Tuning a nanobody against a Paenibacillus DUF1811 protein

The target is a DUF1811 family protein from Paenibacillus, or possibly one domain of it. The binding site spans charged and hydrophobic helical surfaces, an adjoining loop and the leucine-rich end of the chain. All structures and binding effects described here are computed, and none has been measured.

Target sequence: MNTRYSELSQEQLREEIERLEKELAKAESAWQENVIRQKAYMAKSYLMKGLQLPQGTYRVGHEPRTFQLERMNGIMAWGRWDDGEEGAVPIAALLLP

Starting nanobody: QVQLVESGGGLVQAGGSLRLSCAASGRTLNDYLVGWFRQAPGKERDIVAAISFSSGRAYYADSVKGRFTISRDNAKNTVYLQMNSLKPEDTAVYYCNADLGPALLASGDDSWGQGTQVTVSS

This is the structural model for those sequences.
Amino acid sequence: MNTRYSELSQEQLREEIERLEKELAKAESAWQENVIRQKAYMAKSYLMKGLQLPQGTYRVGHEPRTFQLERMNGIMAWGRWDDGEEGAVPIAALLLP
Amino acid sequence: QVQLVESGGGLVQAGGSLRLSCAASGRTLNDYLVGWFRQAPGKERDIVAAISFSSGRAYYADSVKGRFTISRDNAKNTVYLQMNSLKPEDTAVYYCNADLGPALLASGDDSWGQGTQVTVSS
């Protein structure tokens, strides 16, 4: 049913991102928007795989909290939100300062 | 939407330098993260460097850190990639793209252009 994004080519990832962005424009609920947005951030993060992001504080797309990046593992940034919660964020969701 | 055109490629000997340009038209790049990618024959495109156009903050893949410098010129709406100490393994078609980072509401004419060929001979 679903091919994992890690298995898609760069061209397939770009096509999937375009599809998801069109779906986001048509979403009927905040819940639906969140699901589509998370998929899009995951797909975009695979396009950015290999980029080195330093430790530090980042703004995150569609999120009022800031994120303290402590380490990277693959396409995920691991760290803490400004409210102290531990978490992981796909790198494409980070606003690079 | 934003259209990006790459230029500046060519043939150089190992150890040489080239400067690539990525000129944007349509909209200013102020709200974009712009990346340089490269694709060697038979391989996938890989990100090489990215820059926040507004702040000028730059990020690099490990394979080019210290040799390549990404920069921008706000007045010319252009991103550059200065490539020094070139190696044969840097041989690739180089592309720029602005559909990076957290923006998801851009209507996505983010197709790849033809790119600019860089060939490094030994």

Numbering runs sequentially along each chain and follows no antibody scheme. At the start, the binder's CDR3 loop lies against the target's Tyr41 and Lys44, its CDR2 covers the target's Leu51, Leu96 and Pro97, and its framework reaches the target's first helix. Each mutant carries replacements in the binder and is compared with the incumbent, the best design so far.

When Ser52 to Met in CDR2 is applied with Asp99 to Lys, Gly101 to Leu and Pro102 to Met in CDR3, predicted binding weakens sharply. In the incumbent, Asp99 forms a salt bridge with the target's Lys44, Gly101 hydrogen-bonds to that lysine through its backbone, and Pro102 nestles among the target's Tyr41, Ala93, Leu94 and Leu95. The mutant cannot be placed reliably. Charge reversal and a reshaped loop are both plausible causes.

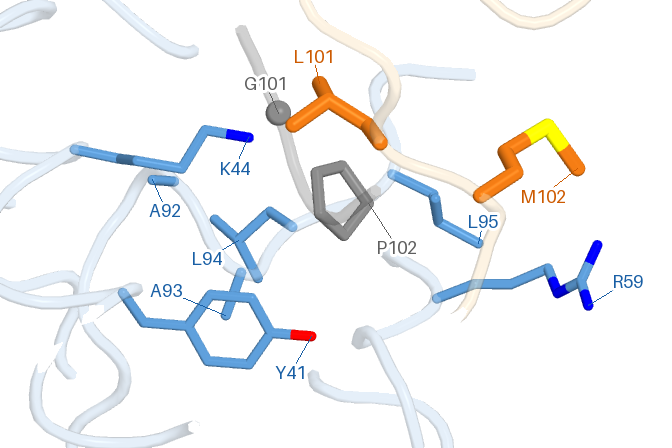
Pro102 to Met and Gly101 to Leu, laid onto the earlier pose near the target's Tyr41, Lys44 and Leu95, with old side chains gray, new ones orange and target residues blue. In every panel, a dashed line is a polar contact in that particular model; the text goes by what most predictions agree on, which may be fewer bonds.

A mutant combining Tyr59 to Trp in CDR2 with Gly101 to Ile, Pro102 to Leu and Ala103 to Trp is set against the incumbent, and its predicted binding is far inferior. Tyr59 normally rests on the target's Leu51, Leu53, Pro54 and Leu96, while Ala103 offers another backbone hydrogen bond to the target's Lys44. Again no dependable pose emerges. Both mutants replace Gly101 and Pro102, suggesting that this turn is sensitive to bulk.

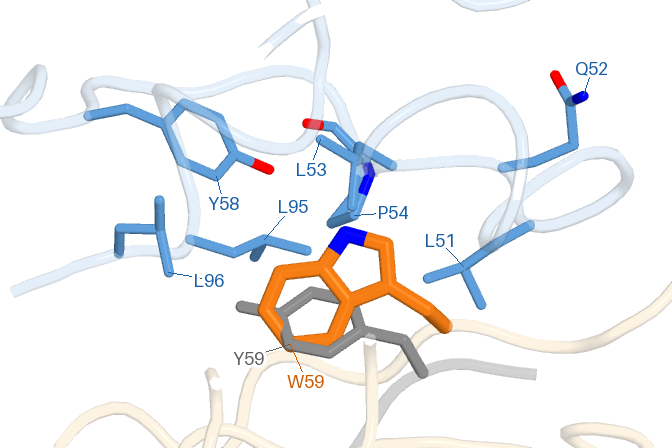
Tyr59 to Trp beside the target's Leu51, Leu53, Pro54 and Leu96.

For Leu105 to Tyr with Asp110 to Pro, both in CDR3, the prediction is about equivalent. Position 105, previously without a stable contact, gains a backbone hydrogen bond to the target's Glu21, and proline removes a negative charge near the target's Glu18. Both changes look helpful, yet they bring no clear gain.

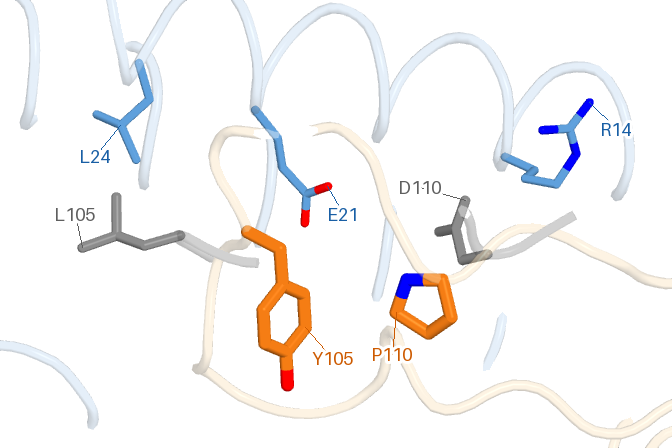
Asp110 to Pro and Leu105 to Tyr with the target's Arg14, Glu21 and Leu24.

With Tyr59 to Gly, Asp99 to Tyr, Leu100 to Ala and Gly101 to Arg, binding should stay roughly unchanged. The pose shifts, and most of the packing at position 59 disappears, along with the salt bridge at 99. In exchange, Tyr99 leans on the target's Leu47, the Ala100 backbone bonds to the target's Lys44, and Arg101 reaches the target's His62 and Pro97. This looks like an alternative fit of similar quality.

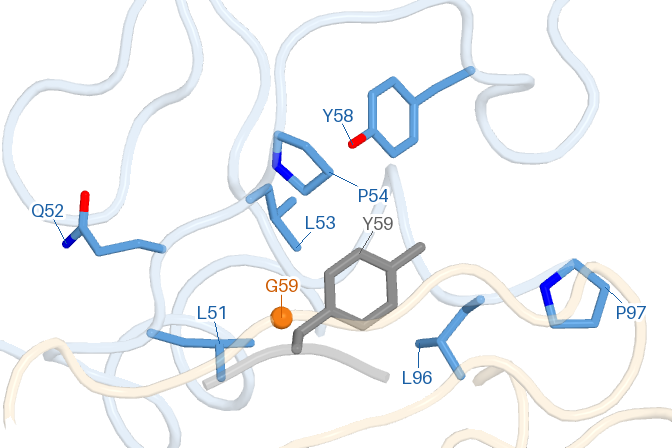
Tyr59 to Gly near the target's Leu51, Gln52 and Leu53.

Pairing Ser52 to Tyr with Tyr59 to Ile gives modelled binding much like the incumbent's. Where serine only grazes the target, Tyr52 packs against the target's Leu96 and bonds to the backbone of its Leu94. Ile59 still covers the target's Leu51 and Leu53 but no longer reaches Pro54 or Leu96, so gains and losses may cancel.

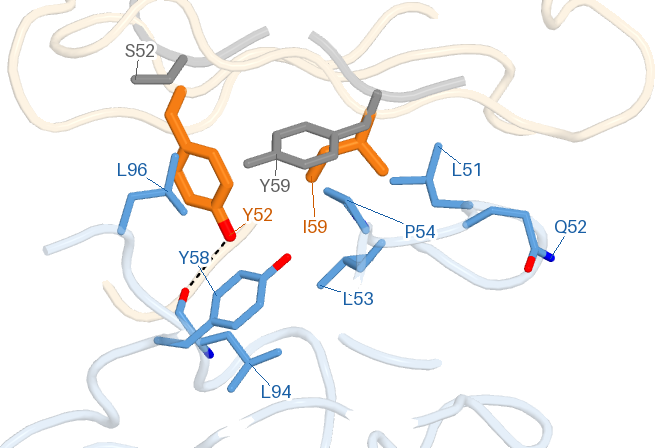
Tyr59 to Ile and Ser52 to Tyr with the target's Leu51, Leu53, Leu94 and Leu96.

Leu33 to Arg in CDR1, together with Ser111 to Met in CDR3, is predicted to bind worse. Arg33 gives up leucine's contact with the target's Leu96, instead touching the target's Met48 and bonding to its Leu94 backbone. Met111 merely brushes the target's Arg14, and the binder's Leu104 loses the target's Tyr41. A charge in such hydrophobic surroundings may be costly, though neither replacement is tested alone.

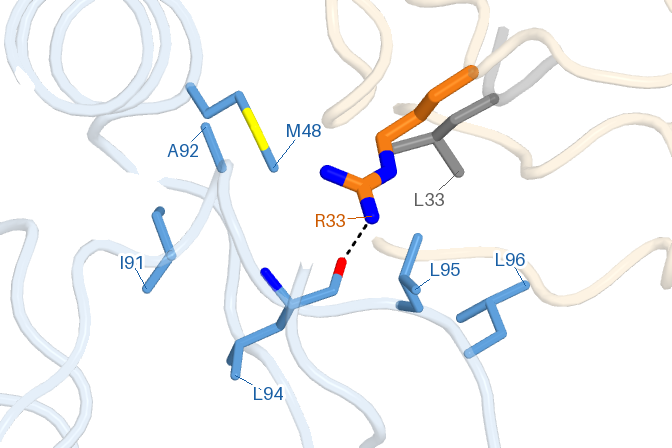
Leu33 to Arg among the target's Met48, Leu94 and Leu96.

When Ser55 to Asp is applied in CDR2, predicted binding persists about unchanged. Serine touches the target's Pro97 and hydrogen-bonds to its backbone, whereas aspartate makes no lasting contact. The binder's Ser54 takes over the bond, which may explain the tolerance.

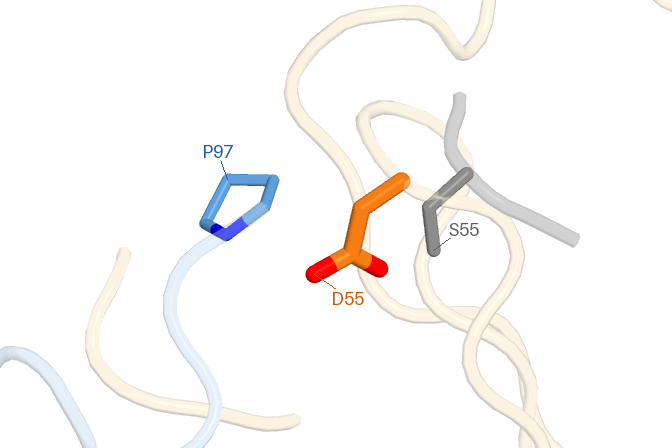
Ser55 to Asp near the target's Pro97.

The Gly101 to Trp mutant proves far inferior to the incumbent in modelled binding. The new ring reaches the target's Pro97, but the target's Lys44 loses both the backbone bond from this position and its salt bridge with the binder's Asp99. Glycine probably lets the loop sit close to that lysine. Arginine is accommodated here earlier, but only with other replacements and a shifted pose.

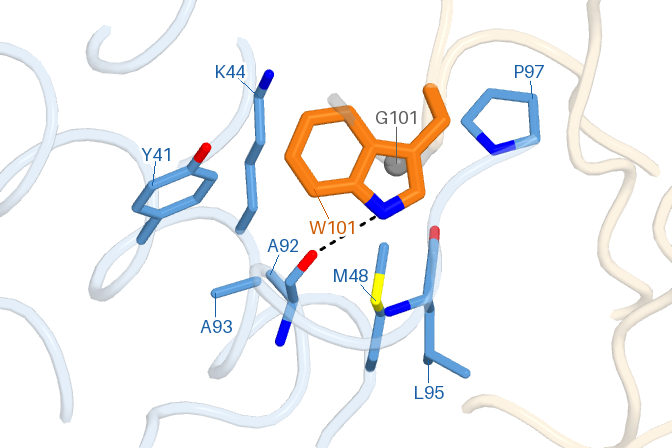
Gly101 to Trp with the target's Tyr41, Lys44 and Pro97, the old binder laid onto the new pose.

For Leu104 to Phe in CDR3, the prediction is better binding, and this mutant becomes the incumbent. Leucine sits between helices, against the target's Leu24, Arg37, Ala40, Tyr41 and Lys44. Phenylalanine keeps those partners and extends to the target's Glu21, plausibly filling the hollow more fully. Meanwhile the binder's Ser52 and Ser54 gain bonds to the target's Pro97 backbone.

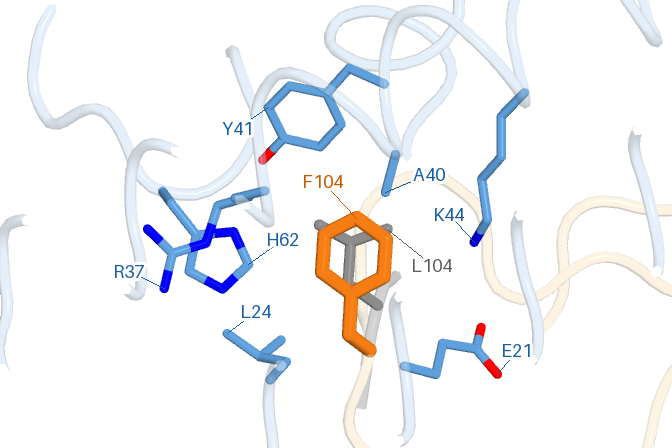
Leu104 to Phe among the target's Glu21, Leu24, Arg37, Ala40, Tyr41 and Lys44.

Adding Ser52 to Arg and Leu105 to Tyr should strengthen binding, and both are carried forward. Arg52 stays against the target's Pro97 but loses serine's hydrogen bond, while Tyr105 just skims the target's Glu21. The binder's Leu33, Ala50 and Arg57 settle onto the target's Leu96, Leu51 and Pro97, respectively. Arginine may suit the negatively charged end of the target chain, but the contacts do not show which replacement matters.

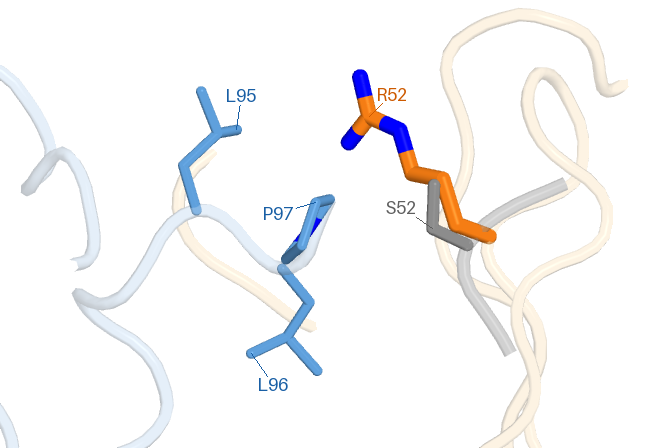
Ser52 to Arg beside the target's Leu95, Leu96 and Pro97.

Set against this incumbent, Ala50 to Tyr in CDR2 has far inferior predicted binding. Alanine fits against the target's Leu51, whereas tyrosine meets the target's Met48 and the pose moves. The binder's Leu100 leaves the target's Leu47, and its Asp99 loses a salt bridge that this incumbent makes with the target's Arg14. The ring seems too large for the space.

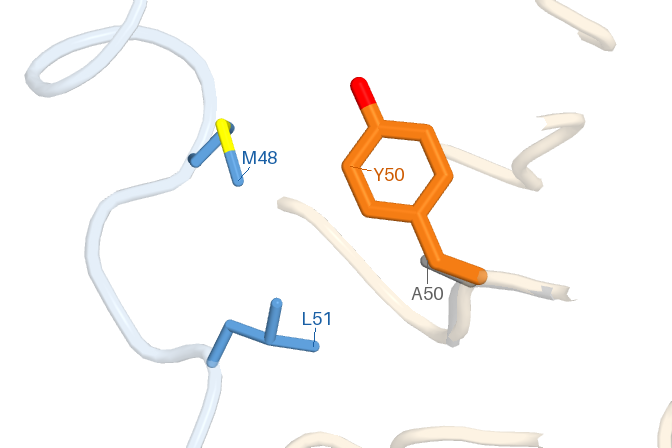
Ala50 to Tyr with the target's Met48 and Leu51.

For Tyr59 to Met, the computed result is worse binding. Methionine retains the target's Leu51, Leu53 and Leu96, but drops Pro54 and the hydrogen bond that tyrosine now makes to the target's Pro97 backbone. Tyrosine's reach and hydroxyl probably help in this design, although earlier combinations manage without them.

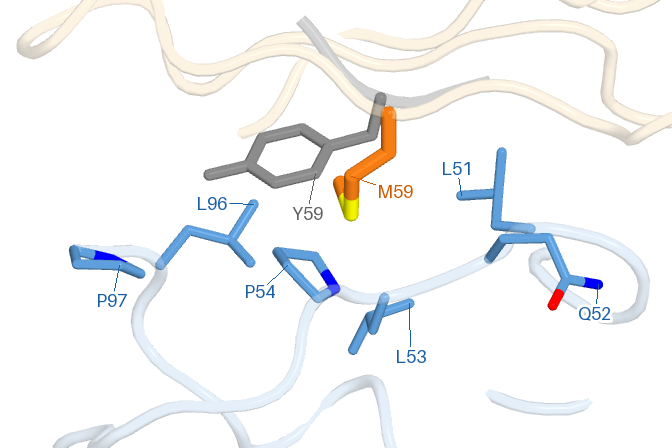
Tyr59 to Met among the target's Leu51, Leu53, Pro54, Leu96 and Pro97.

When Ala103 to Glu, Phe104 to Leu, Asp109 to Glu and Asp110 to Ser are applied in CDR3, predicted binding strengthens, making this the incumbent. Glu103 keeps the backbone bond to the target's Lys44, the restored Leu104 packs against that lysine, and the binder's Tyr105 gains a backbone bond to the target's Glu21. Glu109 makes no stable contact, while Ser110 removes a charge near the target's Glu18. No single replacement can be credited, but phenylalanine at 104 is evidently dispensable in this setting.

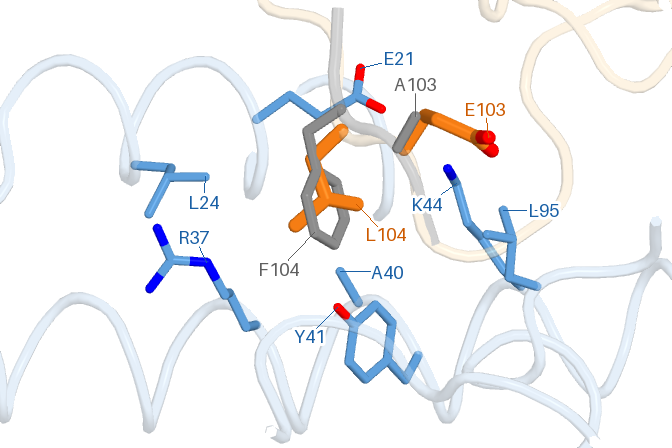
Phe104 to Leu and Ala103 to Glu near the target's Leu24, Tyr41, Lys44 and Leu95.

A mutant with Glu103 to Ala, Tyr105 to Leu, Ser107 to Ala and Ser110 to Asp is inferior to the incumbent in predicted binding. The backbone bonds to the target's Lys44 and Glu21 survive, and Ala107 even gains a contact with the target's Lys22. The contacts leave the decline unexplained, although restoring an acid near the target's Glu18 could contribute.

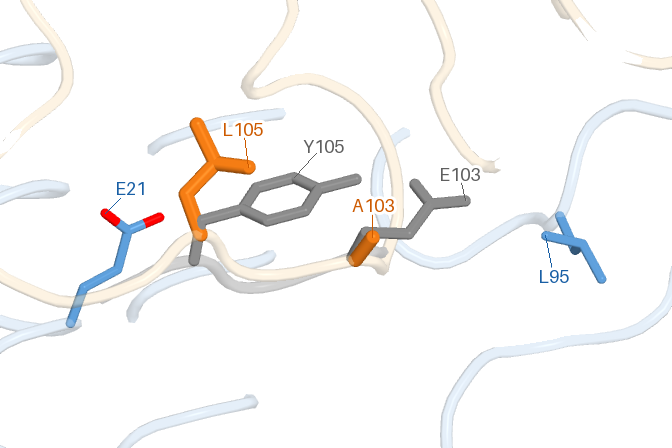
Glu103 to Ala and Tyr105 to Leu with the target's Glu21 and Leu95.

For Arg52 to Trp, Asp99 to Arg, Gly101 to Thr and Ala106 to Arg, the forecast is much worse binding. In the incumbent, Arg52 bonds to the target's Leu96 backbone, and Asp99 and Gly101 hold the target's Lys44. The mutant has no trustworthy pose. As with the earlier Lys99 mutant, a positive charge at 99 comes with a side chain at 101, so their effects cannot be separated.

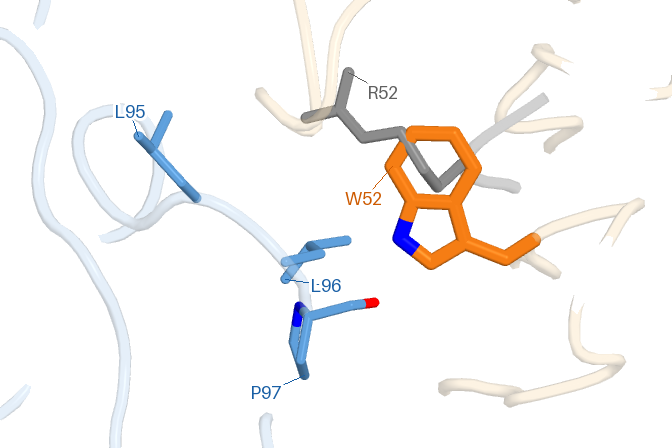
Arg52 to Trp beside the target's Leu95, Leu96 and Pro97.

With Asp99 to Glu alone, binding should weaken greatly. The salt bridge to the target's Lys44 survives, but the pose shifts: the binder's Gly101 loses its bond to that lysine, and its Leu100 and Pro102 leave the target's Met48 and Leu94, respectively. One extra methylene apparently displaces the loop, so keeping the charge is not enough.

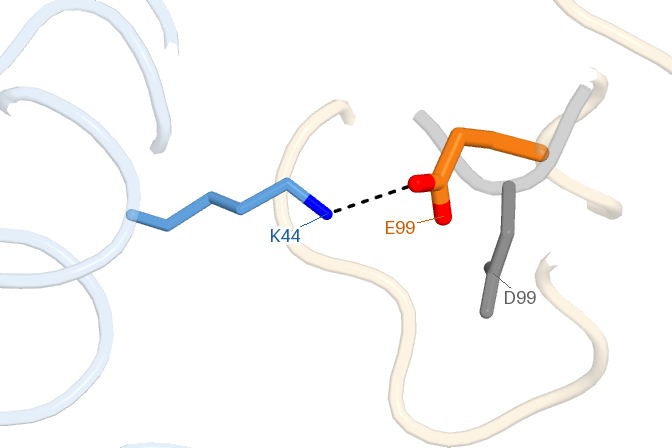
Asp99 to Glu with the target's Lys44, the old binder laid onto the new pose.

The Arg57 to Lys mutant, altered in CDR2, is essentially indistinguishable from the incumbent in modelled binding. Either long, positive side chain lies against the target's Pro97, so arginine's particular head group seems unnecessary.

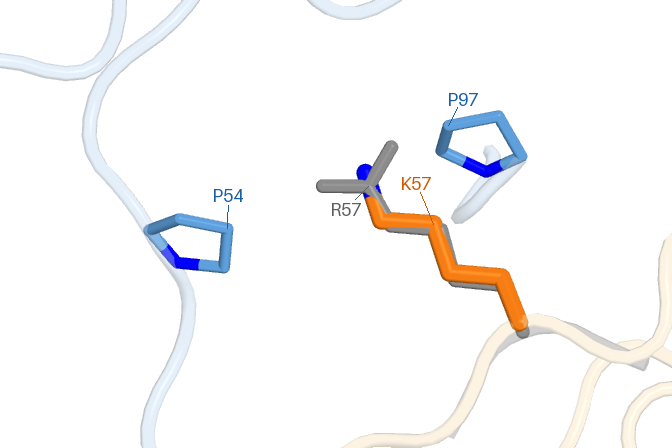
Arg57 to Lys near the target's Pro54 and Pro97.

For Ser55 to Thr, the prediction is about equivalent. Both residues only graze the target's Pro97, and the added methyl group finds no new partner.

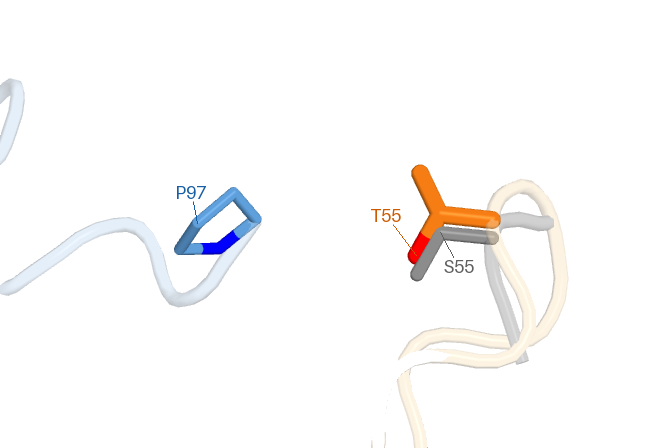
Ser55 to Thr near the target's Pro97.

When Ser55 to Leu, Leu104 to Tyr, Ala106 to Phe and Ser110 to Arg are applied, predicted binding falls steeply. Leu55 gains packing on the target's Pro97, Phe106 on its Leu24, and Arg110 forms a salt bridge with its Glu21. However, Tyr104 has no stable contact, abandoning the hollow that leucine fills. That loss probably outweighs the gains, though the tyrosine is not tested alone.

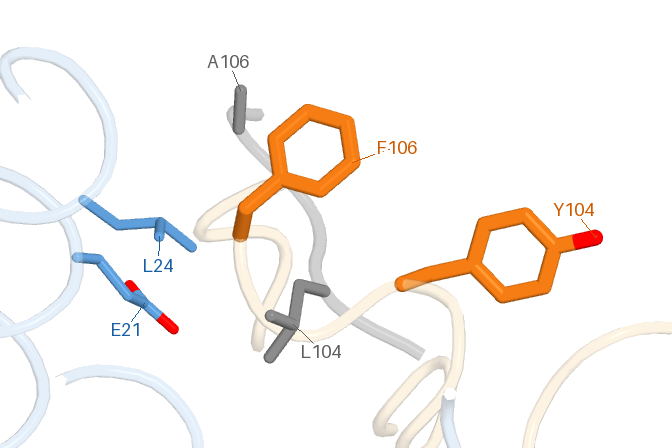
Leu104 to Tyr and Ala106 to Phe with the target's Glu21 and Leu24, the old binder laid onto the new pose.

The best design overall carries Ser52 to Arg, Ala103 to Glu, Leu105 to Tyr, Asp109 to Glu and Asp110 to Ser. It is predicted to bind far better than the start, with a confidently modelled interface.

Final nanobody: QVQLVESGGGLVQAGGSLRLSCAASGRTLNDYLVGWFRQAPGKERDIVAAIRFSSGRAYYADSVKGRFTISRDNAKNTVYLQMNSLKPEDTAVYYCNADLGPELYASGESSWGQGTQVTVSS

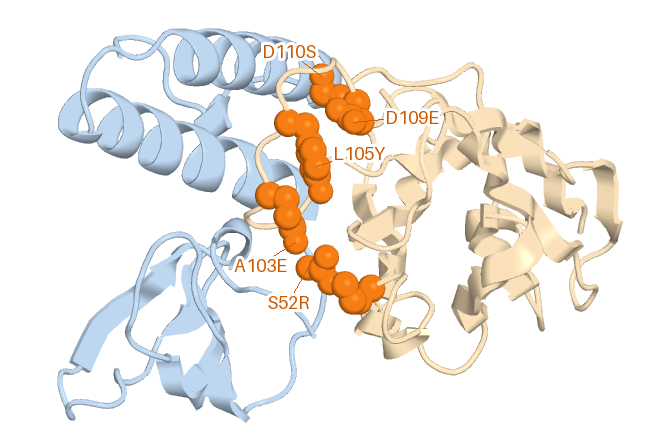
The final complex, with the target pale blue, the binder pale orange and side chains that differ from the start as orange spheres.

The predictions favor a binder whose CDR3 closely surrounds the target's Lys44, with a short acid at 99, glycine at 101, proline at 102 and a backbone hydrogen bond from 103. Position 104 is best served by leucine or phenylalanine between the target's Leu24 and Tyr41. The hydrophobic patch around the target's Leu51 and Leu96 suits leucine at binder position 33, a small residue at 50 and tyrosine at 59, while long positive side chains at 52 and 57 fit beside the target's Pro97. Glu103, Tyr105 and Ser110 are favored in combination, and position 55 accepts several small polar residues. The predictions argue against bulk at 50 or 101, a longer acid at 99 and, less certainly, a positive charge at 33 or 99 or tyrosine at 104. New contacts at the edges tend not to pay when they displace this core.